The target is the DUF3791 domain-containing protein from Faecalicoccus pleomorphus: MKPMDEITFIVLCIQRLALYLEISQEEVYTRFNAKKIIENFILPCFSVLKTQSWLIVQNELVALMQN

The starting antibody Fv, numbered sequentially along each chain, is: VH: QITLKESGPTLVKPTQTLTLTCTFSGFSSSAELGRVSWIRQPPGKALEWLASINVLDTKKNNPSLKSRLTVTKDTSKNQVVLTMTNMDPVDTATYYCARIDIRTYYNRAFKVWGQGTLVTVSS VL: DIQMTQSPSSLSTSVGDRVTITCRASQGISNALAWYQQKPGKAPKLLIYAASNLQSGVASRFSGSGSGTDFTFTISSLQPEDVATYFCQQTYGYPRTFGQGTKLEIK

Here is the predicted structure of the unmutated complex.
Amino acid sequence: MKPMDEITFIVLCIQRLALYLEISQEEVYTRFNAKKIIENFILPCFSVLKTQSWLIVQNELVALMQN
Amino acid sequence: QITLKESGPTLVKPTQTLTLTCTFSGFSSSAELGRVSWIRQPPGKALEWLASINVLDTKKNNPSLKSRLTVTKDTSKNQVVLTMTNMDPVDTATYYCARIDIRTYYNRAFKVWGQGTLVTVSS
Amino acid sequence: DIQMTQSPSSLSTSVGDRVTITCRASQGISNALAWYQQKPGKAPKLLIYAASNLQSGVASRFSGSGSGTDFTFTISSLQPEDVATYFCQQTYGYPRTFGQGTKLEIK
Repeated sequence: MKPMDEITFIVLCIQRLALYLEISQEEVYTRFNAKKIIENFILPCFSVLKTQSWLIVQNELVALMQN
Repeated sequence: QITLKESGPTLVKPTQTLTLTCTFSGFSSSAELGRVSWIRQPPGKALEWLASINVLDTKKNNPSLKSRLTVTKDTSKNQVVLTMTNMDPVDTATYYCARIDIRTYYNRAFKVWGQGTLVTVSS
Repeated sequence: DIQMTQSPSSLSTSVGDRVTITCRASQGISNALAWYQQKPGKAPKLLIYAASNLQSGVASRFSGSGSGTDFTFTISSLQPEDVATYFCQQTYGYPRTFGQGTKLEIK
């Protein structure tokens, strides 16, 4: 099985959050950019984040979107 | 487990504003206050969705009730509050708060319901 | 608005019988449909979500199927405690809308 890469993981985060929050993927991406979530959280923490349950990742991303 | 309880007046006069509070218990994080809706059921009739609020405070109101509805949440009190203006006897119903589970991003069904509170609008 | 039409409006049958209730959406809603049981004086109880997924703690005699516009709810063998009103609900769009209900009785 091929290991998941950073780009695939970012896409999954956006897709799942869009479903969870009931907003468009574009709006999720806009909110990610406003808080620099990709470059300051997802990418630096990727090796840890890829091993955690989605509920944990979801809660962290939502918290970051609110701060 | 998460439980919800509606509280507020049971008798309201026409034209008055109704305020109902949904109080949450049995949870460990403020994320649990998201994905909440208010739903009503007139006696013997179908359920009608009124309003929803998500974890980011994005709100949706049933357009058939226009600007009569306001939903807010108070994380310090673990409460979601519905305000409904200009009450009329046709608004007599049992009012429920209900919640979608935060553990599944794809499931949008109302898993947890309060017991409901009957609100009668009468002179 | 997405209208949900349930059939039949009431049903009277015997313990042990197979019960079938249908729900039709006025437009395609994929699998975004839930089924609820409501007993008199009680809040609805979720039975089925995403058309066919059994909610945790719900008896296996309950099932759901369908996608698009046509959905079916089934009780494989009716039990006395299943006397209730059953509702479908679309979870596809806003406003959220419910079927008018099916009152199930035992004759």

Every structure and binding outcome here comes from computation, and nothing has been measured.

## Round 1

Is heavy-chain T104F/Y106G likely to be harmful to binding? Yes, it is predicted to be harmful, so the starting design remains the reference, the best design so far. Neither CDR-H3 residue has a steady target contact beforehand, yet the variant cannot be placed reliably. Both flank heavy-chain Y105, which rests on target R16, L19, Y20 and W54, so added bulk on one side and a flexible glycine on the other may unsettle it.

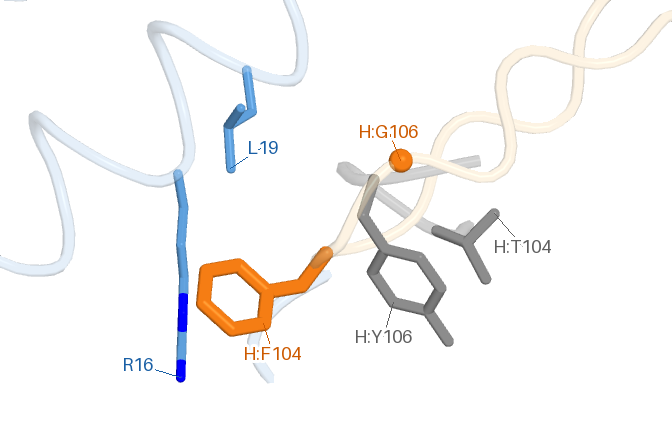
Heavy-chain T104F/Y106G is overlaid on the reference pose, with old side chains in gray, new ones in orange, and target R16 and L19 in blue. In every panel, a dashed line is a polar contact in that particular model; the text counts only contacts that most of the models share.

## Round 2

Is binding impaired by heavy-chain A31D with light-chain R96T? Yes, predicted binding is severely impaired. In the reference, heavy-chain A31 in CDR-H1 grazes target N59, while light-chain R96 in CDR-L3 forms a salt bridge with target E22. The variant finds no dependable binding position. Threonine cannot supply the positive charge that pairs with E22, a plausible cause, although the new aspartate may contribute.

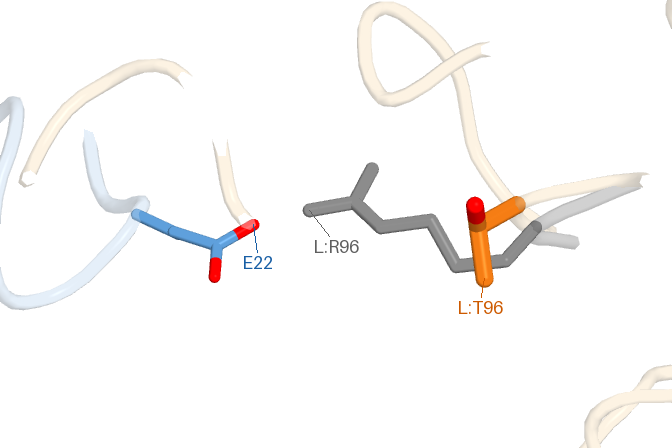
Light-chain R96T is overlaid on the reference pose beside target E22.

## Round 3

Would you expect heavy-chain R35S/Y105R to help this binder engage the target? No, it is predicted to hinder engagement. Heavy-chain R35 in CDR-H1 lies against target Y20, and the ring of heavy-chain Y105 covers target R16, L19, Y20 and W54. The variant's placement is uncertain, but serine probably falls short of Y20, and arginine would bring positive charge toward the already positive R16.

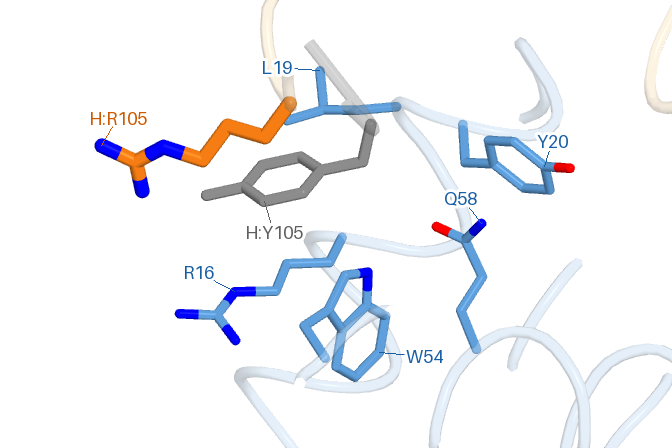
Heavy-chain Y105R is overlaid on the reference pose among target R16, L19, Y20, W54 and Q58.

## Round 4

Is heavy-chain T58S/I100P/N107H likely to harm binding? Yes, the prediction points to harm. Heavy-chain T58 in CDR-H2 only brushes target R31, and the two CDR-H3 residues make no lasting contact. No trustworthy complex emerges for the variant, and such sparse contacts do not explain why.

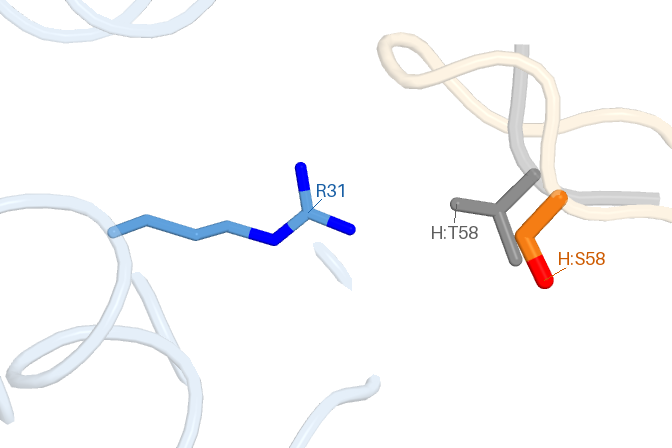
Heavy-chain T58S is shown beside target R31.

## Round 5

Is binding impaired by heavy-chain L56Q/R103M? Yes, modelled binding is badly impaired. Heavy-chain L56 in CDR-H2 nestles among target L21, R31, M65 and Q66, while heavy-chain R103 in CDR-H3 leans on target L55. The variant cannot be positioned with confidence. Polar glutamine may suit the greasy surface of L21 and M65 poorly, though its effect cannot be separated from the loss of the arginine.

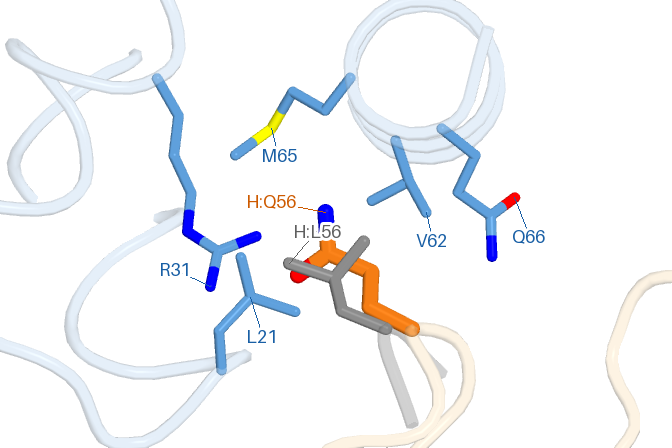
Heavy-chain L56Q is overlaid on the reference pose among target L21, R31, V62, M65 and Q66.

## Round 6

Would you expect heavy-chain L56F/Y105I/R108M to help engagement? No, it is expected to hinder it greatly. All three original residues touch the target, with heavy-chain R108 in CDR-H3 hydrogen bonding to the backbone of target L19 and resting against E22. The variant has no reliable pose. Methionine cannot donate that bond, isoleucine lacks tyrosine's broad face, and phenylalanine needs more room than leucine, so any of them could contribute.

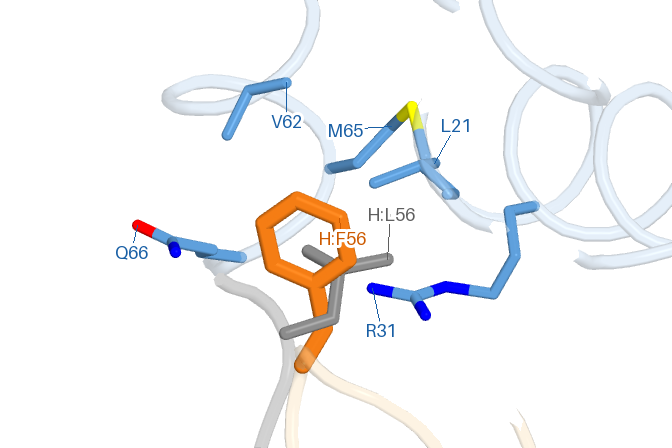
Heavy-chain L56F is shown among target L21, R31, V62, M65 and Q66.

## Round 7

Is heavy-chain I100P/R108K likely to be harmful to binding? No, it is predicted to be beneficial, and this variant becomes the reference. Lysine keeps the arginine's contacts with target L19 and E22 and adds a hydrogen bond to the Y20 backbone. Proline, like the isoleucine before it, makes no steady contact but may stiffen CDR-H3. Either mutation could be responsible.

CDR-H1 also engages differently. Heavy-chain S30 gains a hydrogen bond to target Q66, heavy-chain A31 settles against target V62, and heavy-chain R35 trades its packing against target Y20 for a bond to the L21 backbone.

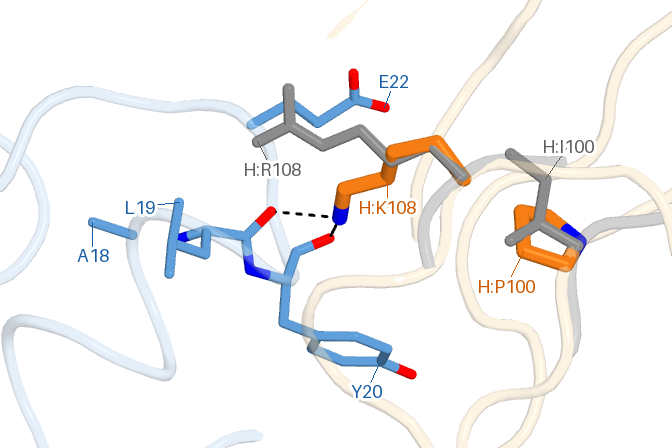
Heavy-chain I100P/R108K is shown with target A18, L19, Y20 and E22.

## Round 8

Is binding impaired by heavy-chain T58S/N107H? Yes, computed binding is impaired, and the reference stands. Serine lacks threonine's methyl group and loses its faint touch on target I23 and R31, while heavy-chain position 107 has no steady contact either way. The pair also appears in the unfavorable round 4, but these small contact changes explain little.

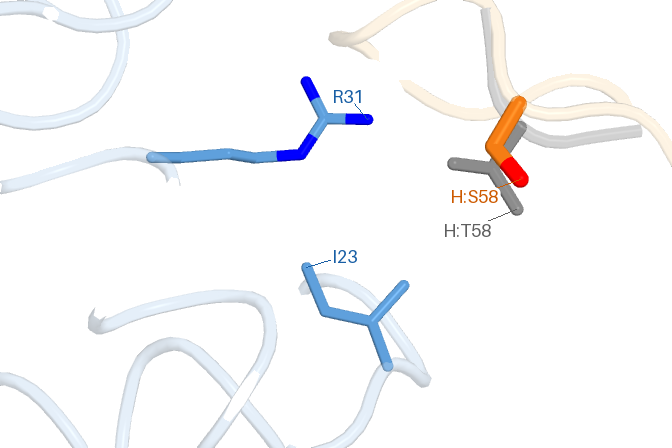
Heavy-chain T58S is shown near target I23 and R31.

## Round 9

Would you expect heavy-chain R35Y/L56F to help the binder engage? No, the prediction is that it hinders engagement. Heavy-chain R35 now bonds to the backbone of target L21 and forms a salt bridge with E22, whereas tyrosine merely rests against E22. Phenylalanine meets the same target residues as the leucine it replaces. The lost polar contacts are the more visible explanation, though the larger ring may also fit less well.

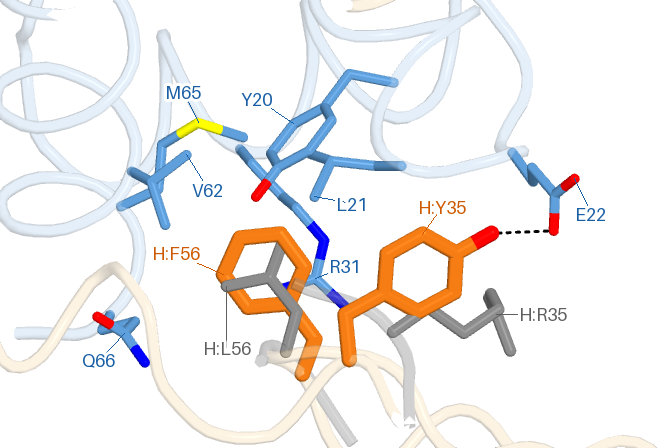
Heavy-chain R35Y/L56F is shown with target residues including L21, E22, R31, M65 and Q66.

## Round 10

Is heavy-chain T58S with light-chain Y94S likely to be harmful? Yes, it is predicted to be very harmful. Light-chain Y94 in CDR-L3 both hydrogen bonds to and lies against target E22, and the short serine does neither. Heavy-chain S58 still skims target I23 but no longer R31.

Elsewhere, heavy-chain R35 shifts from the backbone of target L21 to Y20, and heavy-chain K60 reaches the backbone of target E22. Heavy-chain S30 and A31 lose their hold on target Q66 and V62, so the cost may extend into CDR-H1.

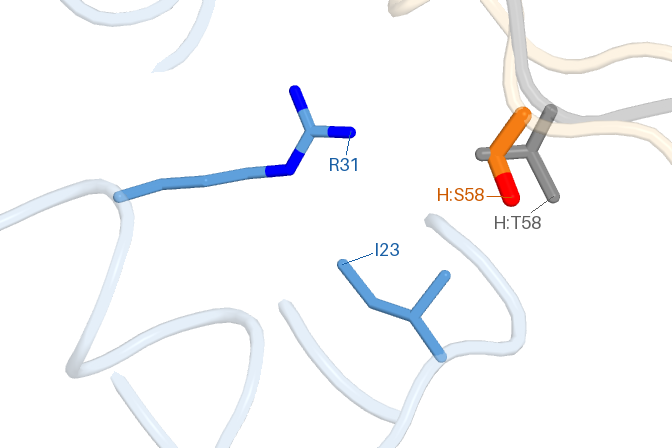
Heavy-chain T58S appears with target I23 and R31.

## Round 11

Is binding impaired by heavy-chain T58S/T104N with light-chain Y94S? Not at all; predicted binding is enhanced, and all three mutations enter the reference. The serines behave as in round 10, and the only difference from that variant is heavy-chain T104N. It therefore accounts for the reversal in this background, although neither threonine nor asparagine there makes a steady target contact.

The new contacts appear in CDR-H1. The backbones of heavy-chain E32 and G34 hydrogen bond to target Y20, and E32 also bonds to target N59. Meanwhile, heavy-chain R35 loses its salt bridge, and heavy-chain K108 loses its bonds to the target backbone. Asparagine presumably acts indirectly, perhaps by changing how the loops sit.

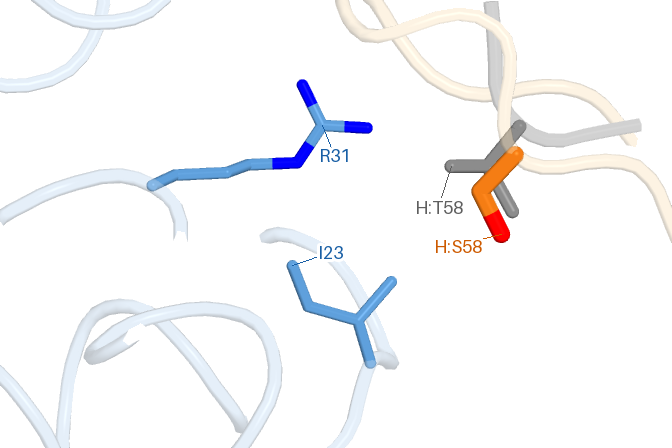
Heavy-chain T58S is drawn alongside target I23 and R31.

## Round 12

Would you expect heavy-chain A31S/V55T/Y105R to help engagement? No, it is predicted to hinder it strongly. Heavy-chain S31 adds hydrogen bonds to the backbone of target N59 and A63. However, heavy-chain T55 in CDR-H2 gives up valine's packing against target V62 and Q66, making only a backbone bond to Q66. Heavy-chain R105 loses tyrosine's contacts with target Y20 and W54 and replaces a hydrogen bond to R16 with a close approach of like charges. Lost packing and repulsion probably outweigh the added bonds.

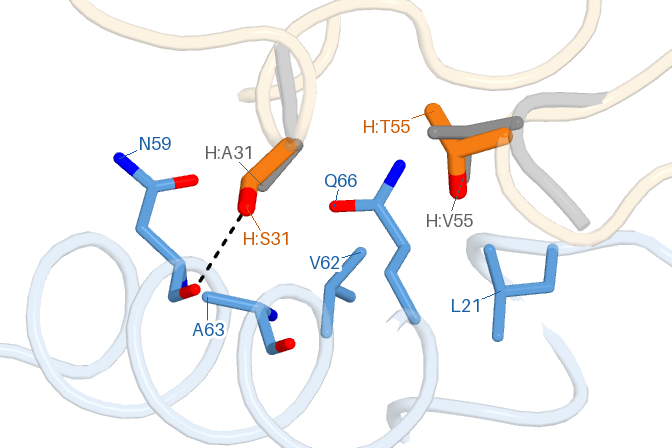
Heavy-chain A31S/V55T is shown with target L21, N59, V62, A63 and Q66.

## Round 13

Is heavy-chain S29N/L33F/L56F likely to harm binding? Yes, the computed harm is large. The two CDR-H1 positions only graze target N59 and Y20, both before and after. Heavy-chain F56 keeps leucine's neighbors but loses its backbone hydrogen bond to target R31, and heavy-chain V55 comes away from target V62. The ring may be too bulky for CDR-H2 to sit snugly. Every variant carrying L56F so far fares poorly, though none tests it alone.

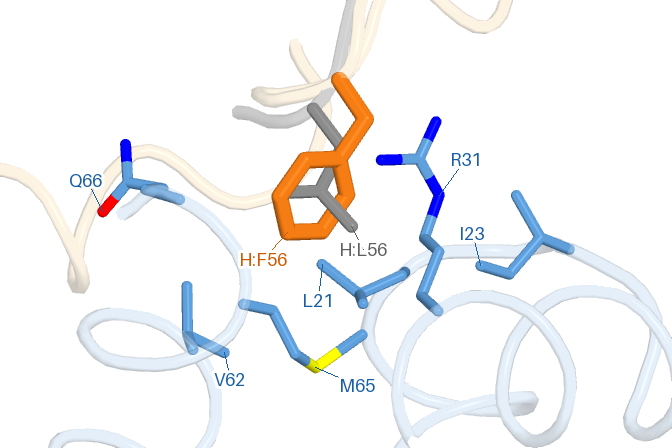
Heavy-chain L56F is shown among target L21, I23, R31, V62, M65 and Q66.

## Round 14

Is binding impaired by heavy-chain R35Y/N54P? Yes, it is severely impaired in the prediction. Heavy-chain R35 hydrogen bonds to the backbone of target L21 and E22, and heavy-chain N54 in CDR-H2 also bonds to that of L21. The variant yields no convincing placement. Proline cannot donate a hydrogen bond and tyrosine is a poor copy of arginine, so the pair probably dismantles this polar anchor.

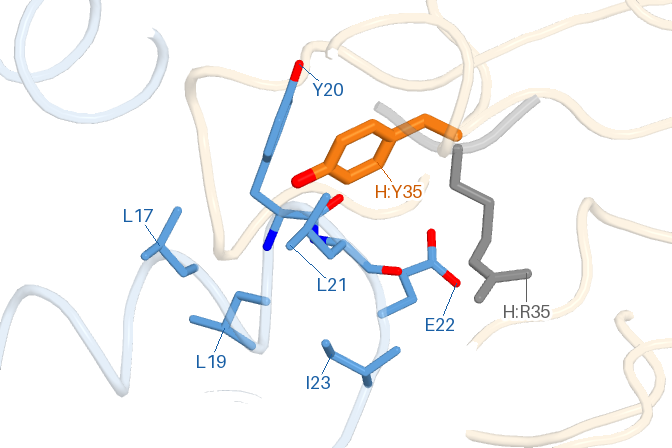
Heavy-chain R35Y is overlaid on the reference pose near target L17, L19, Y20, L21, E22 and I23.

## Round 15

Would you expect heavy-chain I102H with light-chain T91S to help the binder engage? Yes, it is predicted to help, and both mutations join the reference. In CDR-H3, histidine keeps isoleucine's packing against target Y20 and its backbone bond to Q58, but leaves target L55. Light-chain position 91 in CDR-L3 has no steady contact either way, and heavy-chain E32 loses its backbone bond to target Y20. A flat, polar ring may suit the space beside Y20, but the contacts do not explain the gain or show which mutation supplies it.

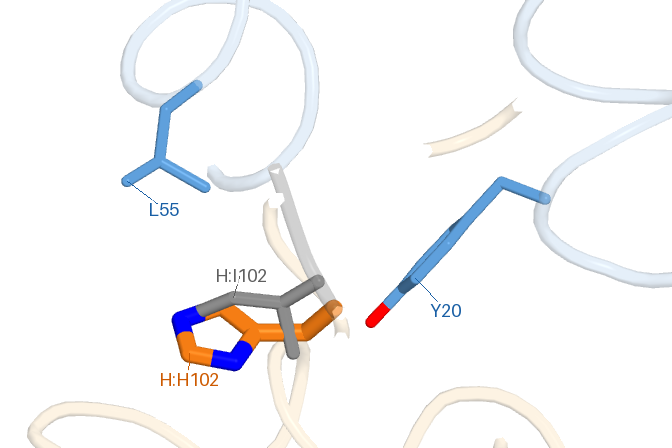
Heavy-chain I102H is shown with target Y20 and L55.

## Round 16

Is heavy-chain S58F/K60Y likely to be harmful to binding? Yes, it is modelled as very harmful. In CDR-H2, phenylalanine presses against target I23, E27 and R31, where serine only brushes I23, and tyrosine preserves lysine's bond to the backbone of target E22. Yet heavy-chain R35 loses its bonds to the backbone of target L21 and E22. The rings may gain surface contact at the expense of a more valuable polar anchor.

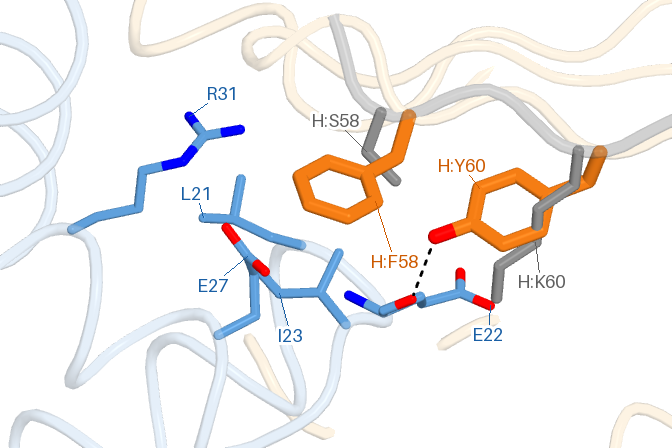
Heavy-chain S58F/K60Y is shown with target L21, E22, I23, E27 and R31.

## Round 17

Is binding impaired by heavy-chain S29Y/R99W? Yes, predicted binding is greatly impaired, and the reference is unchanged. Tyrosine only skims target N59, as serine does, and tryptophan at the base of CDR-H3 loses arginine's faint touch on target Y20. Heavy-chain R35 and K60 gain salt bridges with target E22, while heavy-chain S30 loses its bond to target Q66. These changes do not readily explain so large a drop, though the bulky rings may strain the loops.

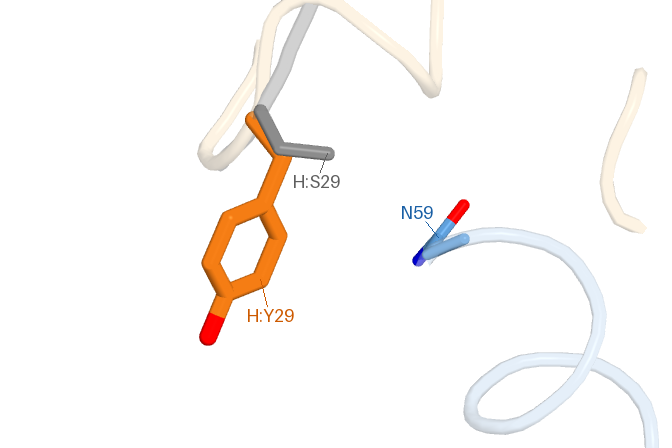
Heavy-chain S29Y is shown beside target N59.

## What the target wants

The best design overall comes from round 15 and is predicted to bind far better than the start, with moderate confidence in its modelled interface. It carries heavy-chain T58S/I100P/I102H/T104N/R108K and light-chain T91S/Y94S: VH: QITLKESGPTLVKPTQTLTLTCTFSGFSSSAELGRVSWIRQPPGKALEWLASINVLDSKKNNPSLKSRLTVTKDTSKNQVVLTMTNMDPVDTATYYCARPDHRNYYNKAFKVWGQGTLVTVSS VL: DIQMTQSPSSLSTSVGDRVTITCRASQGISNALAWYQQKPGKAPKLLIYAASNLQSGVASRFSGSGSGTDFTFTISSLQPEDVATYFCQQSYGSPRTFGQGTKLEIK

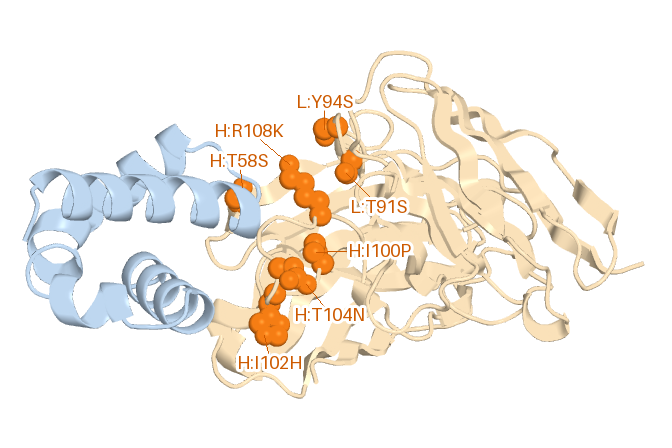
The final complex shows the target in pale blue and the binder in pale orange, with side chains that differ from the start as orange spheres.

The predictions favor an interface carried mostly by the heavy chain. Aromatic heavy-chain Y105 covers target R16, L19, Y20 and W54, supported by heavy-chain H102 on target Y20 and heavy-chain R103 on target L55. Compact, nonpolar heavy-chain V55 and L56 fit the patch around target L21, V62, M65 and Q66.

Around target L21 and E22, the predictions favor hydrogen bond donors and positive charge. Heavy-chain R35, N54 and K60 hold the backbone, while light-chain R96 pairs with the glutamate. They also favor a close approach by CDR-H1, where heavy-chain S30, A31, E32 and G34 meet target Y20, N59, V62 and Q66. Asparagine at heavy-chain 104 appears to support this without a steady contact of its own.

The predictions disfavor arginine beside target R16, polar or bulkier replacements at heavy-chain 55 and 56, large rings at heavy-chain 58 and 60, and removal of heavy-chain R35 or light-chain R96. Because those mutations come in combinations, each warning is an inference. Overall, the predictions favor preserving the nonpolar patches and the bonds to the target backbone over adding contacts at their expense.